An asparagine in a loop just beyond a helix lay at the centre of this site on UPF0235 protein ACD_30C00047G0016, a bacterial protein. Hydrophobic side chains and several glutamates surrounded it, and the binder was a nanobody.

Target sequence: MKISVSAKPKSKKEFIKKLKDFSYSVAVKEEAKEGRANEAVIKALSEYFNIPKSEIKIVTGLSFKQKIIELPLTEKEIKEIEDSKILQPRLIP

Starting nanobody: QVQLQESGGGLVQAGGSLRLSCTTSGFITKLFVDSWFRQAPGEEREFVGEIRLSDGTTRYADSVKGRFTISRDNAKNTFYLQMNSLKTEDTAVYYCARGRPRRPYGNAKYYYPWGQGTQVTVSS

Folding the sequences together gives this model.
Amino acid sequence: MKISVSAKPKSKKEFIKKLKDFSYSVAVKEEAKEGRANEAVIKALSEYFNIPKSEIKIVTGLSFKQKIIELPLTEKEIKEIEDSKILQPRLIP
Amino acid sequence: QVQLQESGGGLVQAGGSLRLSCTTSGFITKLFVDSWFRQAPGEEREFVGEIRLSDGTTRYADSVKGRFTISRDNAKNTFYLQMNSLKTEDTAVYYCARGRPRRPYGNAKYYYPWGQGTQVTVSS
């Protein structure tokens, strides 16, 4: 399914912030030059959703901070991943 | 952010048994499968088997079927590969990886993340 991404290139720290359902802010250290920021956004989403980089496609916004990105996940699967991130910080060994 | 770490590799005689462990950290969801692959020198990574987190269903490569068993301890976020009746051709680096059930199983390009590997050596 498609998600909305607001990219923040040249950030001091890399992070992903959920803005609302299916909408994210993605901060990367790379500059928005020659696809470097786009590659870093794909890598960050890969780590966040636990999916291979090759399965993440930028559908629109290759040259813009506001992007539409195709993920190999359904809406239900994205919600389950988000819920697991909220519930699991309380697991202590 | 999810990390996988294998352990339990070593040297074992043919006909013997060995149990590998893979400990997972980070978020866990029943959407995924936990999988074992192996790689002999000069070869590509070969699917060994997997366990689906949603219902415990297992799948195995034909070469290990009947000899290897995968199980999971949900409380420890750990899954296992029990290897019995080991053969010299089972010698490889064994990797754990996470997959998704709606993708072709056994194709390494659909698995992420991966562990760093543990060596299993089966001597004659």
């Amino acid at each position: 399914m498609k998600i909305s991404v607001s990219a923040k290139p040249k950030s001091k720290k890399e992070f992903i912030k959920k803005l609302k359902d299916f909408s994210y802010s993605v901060a990367v250290k790379e500059e928005a030059k020659e696809g470097r920021a786009n590659e870093a956004v794909i890598k960050a989403l890969s780590e966040y959703f636990n999916i291979p980089k090759s399965e993440i496609k930028i559908v629109t916004g290759l040259s813009f901070k506001q992007k539409i990105i195709e993920l190999p996940l359904t809406e239900k699967e994205i919600k389950e991943i988000e819920d697991s991130k909220i519930l699991q910080p309380r697991l202590i060994p | 952010q999810v990390q996988l770490q294998e352990s339990g590799g070593g040297l074992v005689q043919a006909g013997g048994s060995l149990r590998l462990s893979c400990t997972t950290s980070g978020f866990i969801t029943k959407l995924f499968v936990d999988s074992w692959f192996r790689q002999a020198p000069g070869e590509e990574r070969e699917f060994v088997g997997e366990i689906r987190l949603s219902d415990g269903t297992t799948r195995y490569a034909d070469s290990v079927k009947g000899r290897f068993t995968i199980s999971r301890d949900n409380a420890k976020n750990t899954f296992y590969l029990q290897m019995n009746s080991l053969k010299t051709e089972d010698t490889a680096v064994y990797y754990c990886a996470r997959g998704r059930p709606r993708r072709p199983y056994g194709n390494a390009k659909y698995y992420y993340p991966w562990g760093q590997g543990t060596q299993v050596t089966v001597s004659s």

All structures and binding outcomes here were predicted by computation, and none came from an assay. Numbering runs sequentially along each chain, without an antibody scheme.

That asparagine, target Asn50, was initially contacted by binder Val2 in the framework, Phe27 and Phe32 in the first binding loop (CDR1), and Tyr112 in the third (CDR3). Binder Arg100 and Arg103 formed salt bridges with target Glu55. Each variant was made from the best design so far and compared with it, and all substitutions were in the binder.

The first variant changed CDR3 tyrosine 111, which only grazed target Pro52, to isoleucine. Predicted affinity decreased sharply. The binder could no longer be placed with confidence, a result that so slight a contact did not explain.

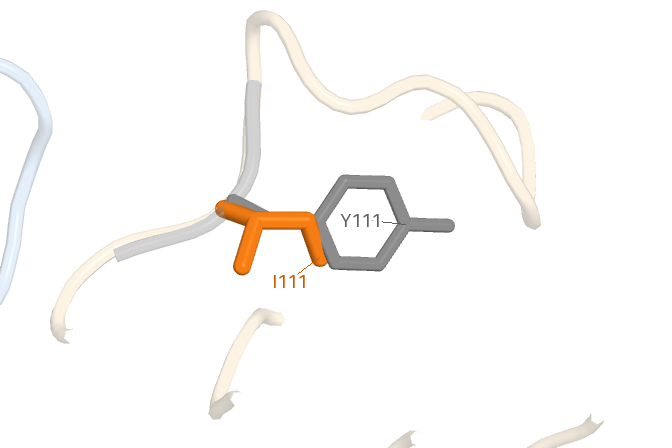
Tyrosine 111 to isoleucine, with the old side chain gray and the new one orange; target residues, blue in close-ups, were too distant to be drawn. These views use one predicted model apiece and draw its polar contacts as dashes; a bond that most other predictions lack is treated as absent in the text.

Proline 101 to alanine altered a CDR3 residue with no consistent target contact. The modelled interface improved, and the substitution was carried forward. Alanine made no consistent contact either, so any benefit was probably indirect, perhaps from freeing a backbone that proline had constrained.

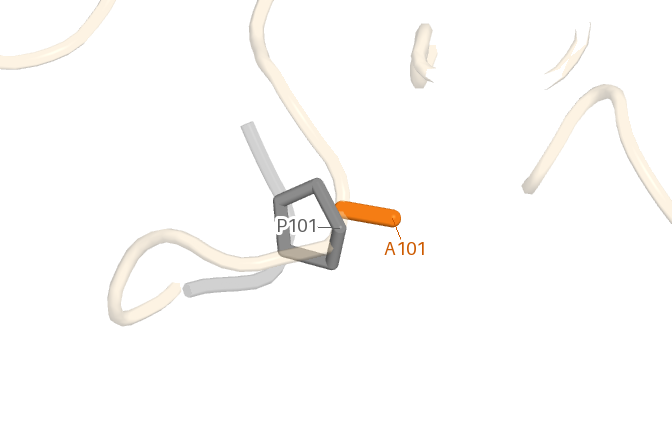
Proline 101 to alanine, with no target residue near enough to be drawn.

Tyrosine 112 to lysine replaced a CDR3 ring that lay against target Glu47, Asn50, Ile51 and Pro52, at a position whose backbone hydrogen-bonded to Asn50. This variant was expected to be a weaker binder. Lysine kept that bond and touched target Ser46, Ile51 and Pro52, but lost the packing against Glu47 and Asn50. Its flexible chain probably replaced only part of the ring's broad surface.

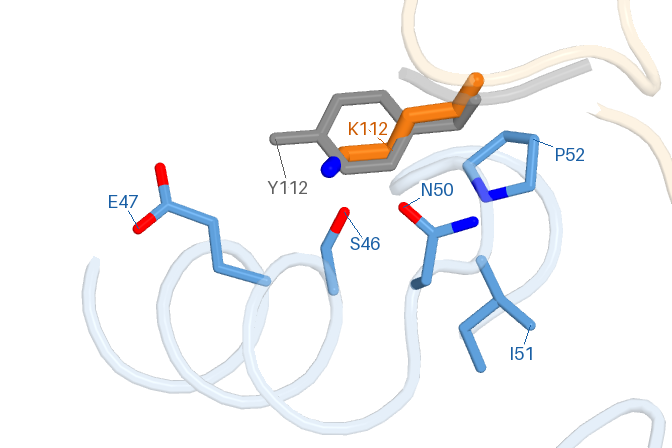
Tyrosine 112 to lysine, beside target Ser46, Glu47, Asn50, Ile51 and Pro52.

Tyrosine 112 to glycine removed the side chain from that same patch. The modelled interface deteriorated greatly. Glycine only brushed target Asn50, Ile51 and Pro52, and binder Tyr110 lost its contact with target Glu55. New contacts from binder Arg98 to target Asn50 and binder Arg100 to target Pro72 did not compensate, suggesting that the patch needed a substantial side chain over it.

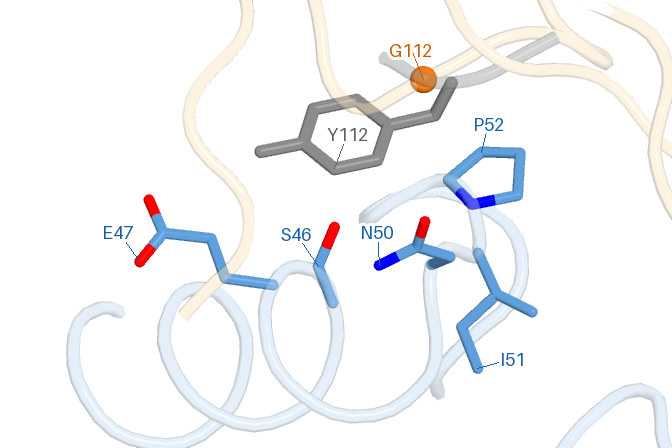
Tyrosine 112 to glycine, beside target Ser46, Glu47, Asn50, Ile51 and Pro52.

The next variant combined phenylalanine 32 to leucine in CDR1 with arginine 100 to phenylalanine and arginine 102 to asparagine in CDR3. Phe32 had touched target Asn50, and Arg102 had formed a salt bridge with target Glu77. Arg100 had rested on target Ile51, paired with Glu55 and hydrogen-bonded to the Pro72 backbone. Together the substitutions were expected to hurt badly.

Leu32 made no lasting contact, Phe100 lay against target Ile51, Leu73 and Ile81 without polar bonds, and Asn102 hydrogen-bonded to Glu77. Binder Arg103 switched from target Glu55 to Glu77 and the Pro72 backbone. Losing both salt bridges to Glu55 may have mattered, but no single substitution could be blamed.

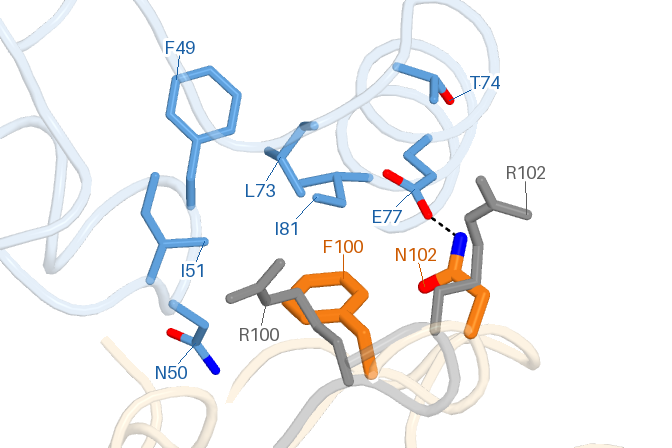
Arginine 100 to phenylalanine and arginine 102 to asparagine, near target Ile51, Leu73, Glu77 and Ile81.

Leucine 31 to lysine came with phenylalanine 32 to serine and arginine 100 to methionine. Leu31, in CDR1, had contacted target Glu77, Glu80 and Ile81, while Phe32 met Asn50 and Arg100 met Ile51, Glu55 and Pro72. Predicted affinity fell steeply. No reliable binding orientation emerged, possibly because hydrophobic packing and a salt bridge were removed together.

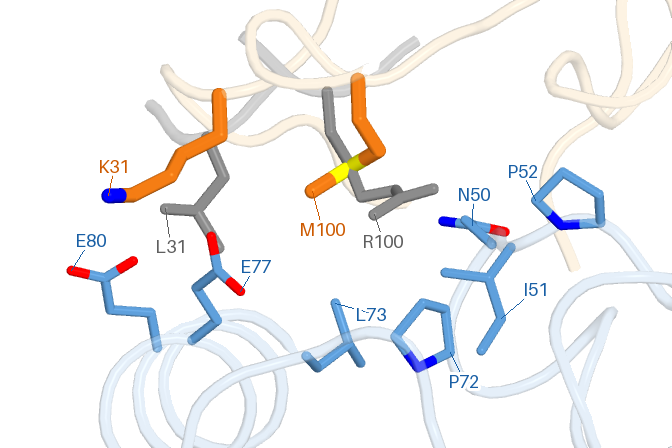
Arginine 100 to methionine and leucine 31 to lysine, near target Ile51, Pro72, Glu77 and Glu80.

Phenylalanine 32 to isoleucine, made alone, replaced one of the rings against target Asn50. The result was expected to be a much weaker binder, and its position on the target was uncertain. A flat ring may have suited the asparagine's amide, or supported the binder's loops, in a way a branched side chain could not.

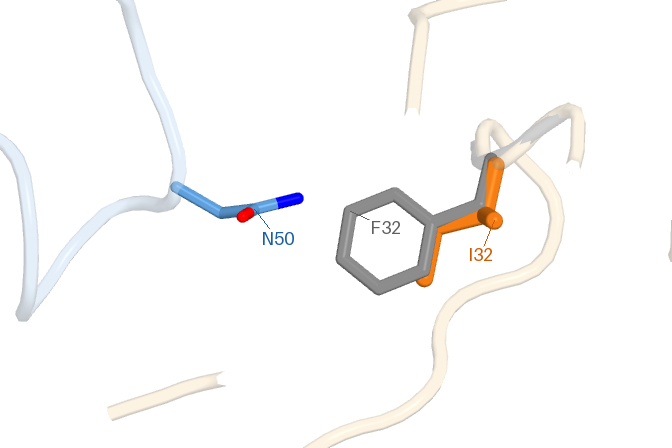
Phenylalanine 32 to isoleucine, beside target Asn50.

Threonine 29 to lysine changed a CDR1 residue that hydrogen-bonded to target Glu80. Predicted affinity decreased greatly, with no dependable model of the complex. Although lysine can pair with glutamate, this spot may have required threonine's short reach.

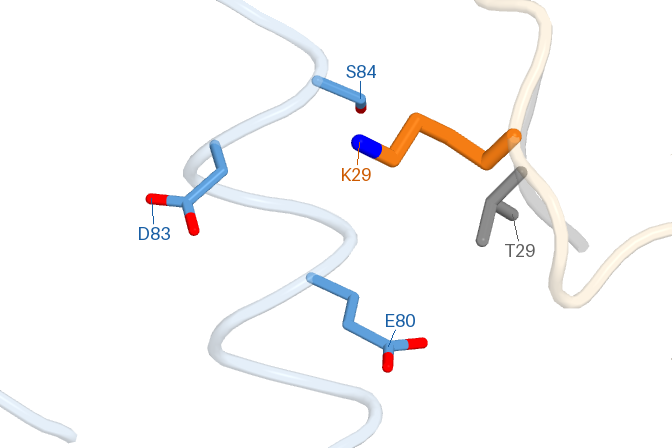
Threonine 29 to lysine, near target Glu80, Asp83 and Ser84.

Threonine 29 to tyrosine, phenylalanine 32 to serine and tyrosine 111 to phenylalanine were then combined. The old residues had respectively bonded to target Glu80, rested on Asn50 and grazed Pro52. The set was expected to hurt severely, and its contacts could not be assigned. Each position had already been sensitive to a different substitution, so any could have contributed.

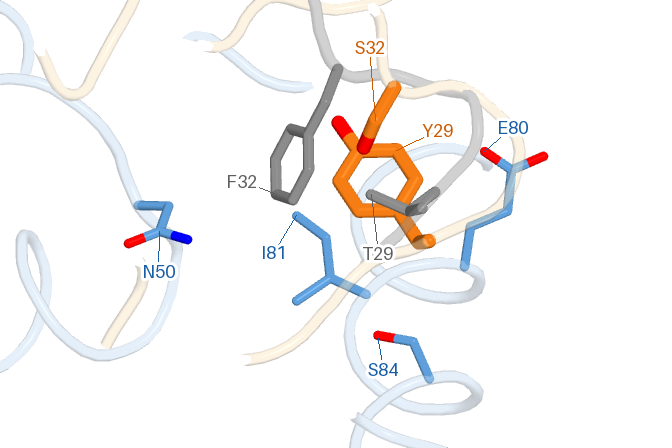
Threonine 29 to tyrosine and phenylalanine 32 to serine, near target Asn50, Glu80, Ile81 and Ser84.

Another variant joined isoleucine 28 to asparagine with threonine 29 to histidine and tyrosine 112 to glutamine. In CDR1, the Ile28 backbone had hydrogen-bonded to target Gln88 and Thr29 to Glu80, while Tyr112 covered the target's Asn50 loop. The modelled interface deteriorated markedly. No trustworthy placement remained, perhaps because both binding loops were disturbed at once.

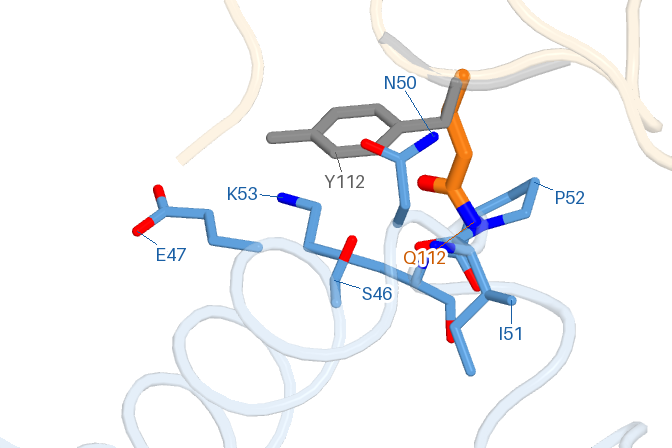
Tyrosine 112 to glutamine, laid onto the earlier design's pose, near target Glu47, Asn50, Ile51 and Pro52.

Within CDR1, phenylalanine 27 to methionine accompanied isoleucine 28 to valine and lysine 30 to isoleucine. Phe27 had sat against target Asn50, Ile81, Ser84 and Lys85, Ile28 had bonded to Gln88, and Lys30 had touched Glu80. A far weaker binder was expected. With no reliable complex to inspect, the cause stayed open, though losing a ring and a positive charge near Glu80 was a plausible explanation.

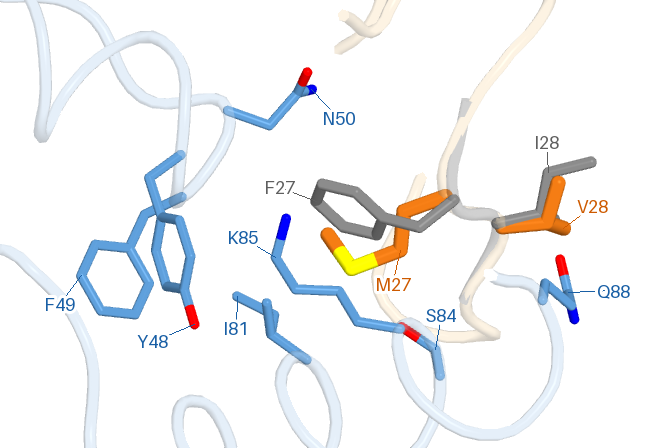
Phenylalanine 27 to methionine and isoleucine 28 to valine, laid onto the earlier design's pose, near target Asn50, Ile81, Lys85 and Gln88.

Phenylalanine 27 to asparagine, threonine 29 to arginine and tyrosine 112 to asparagine followed together. Both rings had touched target Asn50 among other partners, and Thr29 had bonded to target Glu80. Predicted affinity dropped heavily, and the binding geometry was unresolved. Small amides probably covered less surface than the rings, although the change at 29 could also have been responsible.

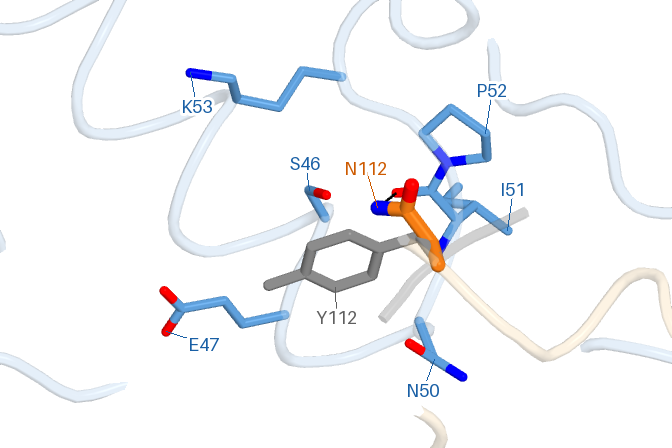
Tyrosine 112 to asparagine, near target Glu47, Asn50, Ile51 and Pro52.

Phenylalanine 27 to asparagine was also tried with tyrosine 112 to methionine and proline 113 to threonine. This replaced the same two rings and a CDR3 proline that lightly touched target Asn50. The combination was expected to hurt greatly and gave no convincing bound arrangement. Lost aromatic packing was again a possible cause, inseparable from any effect on the loop's backbone.

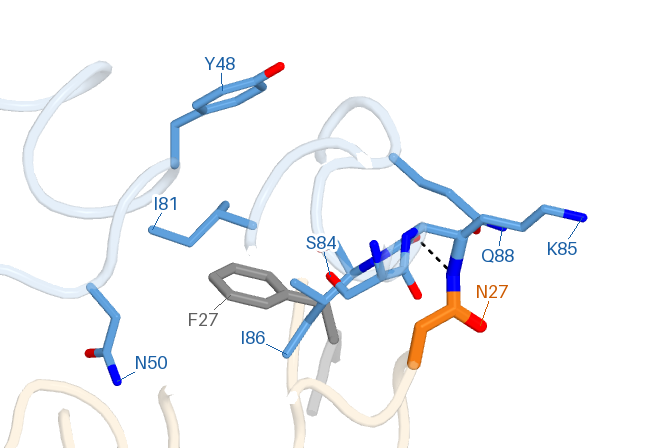
Phenylalanine 27 to asparagine, near target Asn50, Ile81, Ser84 and Lys85.

Phenylalanine 27 to tryptophan was combined with arginine 100 to tyrosine and tyrosine 112 to phenylalanine. Phe27 had lain between target Asn50 and the Ile81 helix, Arg100 had engaged target Ile51, Glu55 and Pro72, and Tyr112 had covered the Asn50 loop. Predicted affinity increased, and all three substitutions joined Ala101 in the best design so far.

Trp27 contacted target Phe49, Asn50, Ile81 and Lys85. Tyr100 gave up the salt bridge but hydrogen-bonded to the backbone of target Phe49 and nestled against Asn50, Ile51, Leu73 and Ile81. Phe112 kept the tyrosine's contacts, while binder Leu31 lost touch with target Ile81. Tyr100's pairing of hydrophobic packing with a hydrogen bond could have explained the gain, but this variant did not isolate it.

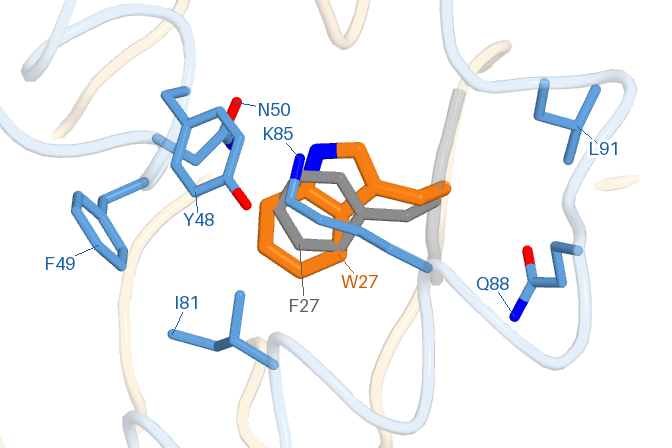
Phenylalanine 27 to tryptophan, near target Phe49, Asn50, Ile81 and Lys85.

Tyrosine 100 to histidine changed the ring that now bonded to target Phe49 and lay among Asn50, Ile51, Leu73 and Ile81. The modelled interface deteriorated sharply. Histidine lost those contacts and rested only against target Glu77. It was probably too short to make the same backbone bond and too polar for the hydrophobic patch.

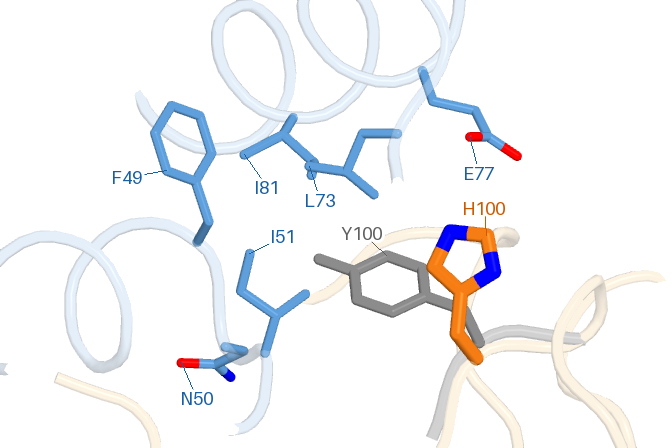
Tyrosine 100 to histidine, near target Phe49, Ile51, Leu73, Glu77 and Ile81.

Tryptophan 27 to phenylalanine restored the original residue where the larger ring had touched target Phe49, Asn50, Ile81 and Lys85. Predicted affinity was essentially unchanged, and Trp27 stayed. Phenylalanine kept all those partners except Phe49, suggesting that the earlier gain came mainly from position 100, position 112 or both.

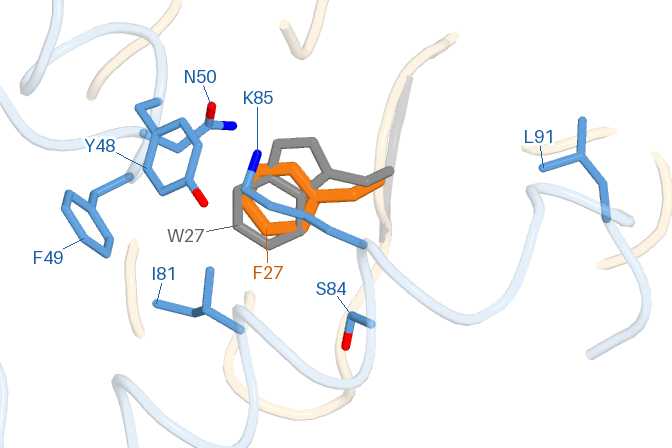
Tryptophan 27 to phenylalanine, near target Phe49, Asn50, Ile81 and Lys85.

The best design overall carried phenylalanine 27 to tryptophan, arginine 100 to tyrosine, proline 101 to alanine and tyrosine 112 to phenylalanine. It was expected to be a much stronger binder than the starting nanobody, and its interface was modelled with confidence.

Final sequence: QVQLQESGGGLVQAGGSLRLSCTTSGWITKLFVDSWFRQAPGEEREFVGEIRLSDGTTRYADSVKGRFTISRDNAKNTFYLQMNSLKTEDTAVYYCARGYARRPYGNAKYYFPWGQGTQVTVSS

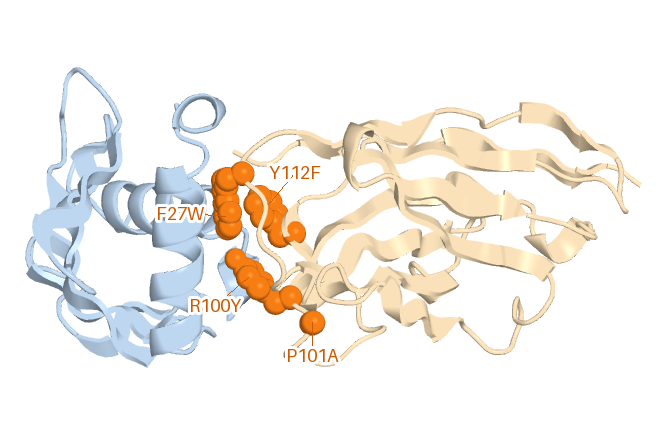
The whole final complex, with the target pale blue, the binder pale orange and the side chains that differ from the start as orange spheres.

The predictions favored a binder that surrounded target Asn50 with aromatic rings: phenylalanine or tryptophan at 27, phenylalanine at 32, tyrosine at 100, and phenylalanine or tyrosine at 112. Tyrosine at 100 both covered target Ile51, Leu73 and Ile81 and reached the Phe49 backbone, and alanine was preferred to proline beside it at 101. Around this core, the favored design kept polar partners for the target's glutamates, with binder Thr29 at Glu80, Arg102 at Glu77 and Arg103 at Glu55, plus a backbone bond from binder Ile28 to target Gln88.

The predictions argued against isoleucine at binder position 32, histidine at 100, lysine or glycine at 112, and lysine at 29 despite the nearby negative charge. They also favored keeping binder Tyr111 over isoleucine, even though it hardly met the target.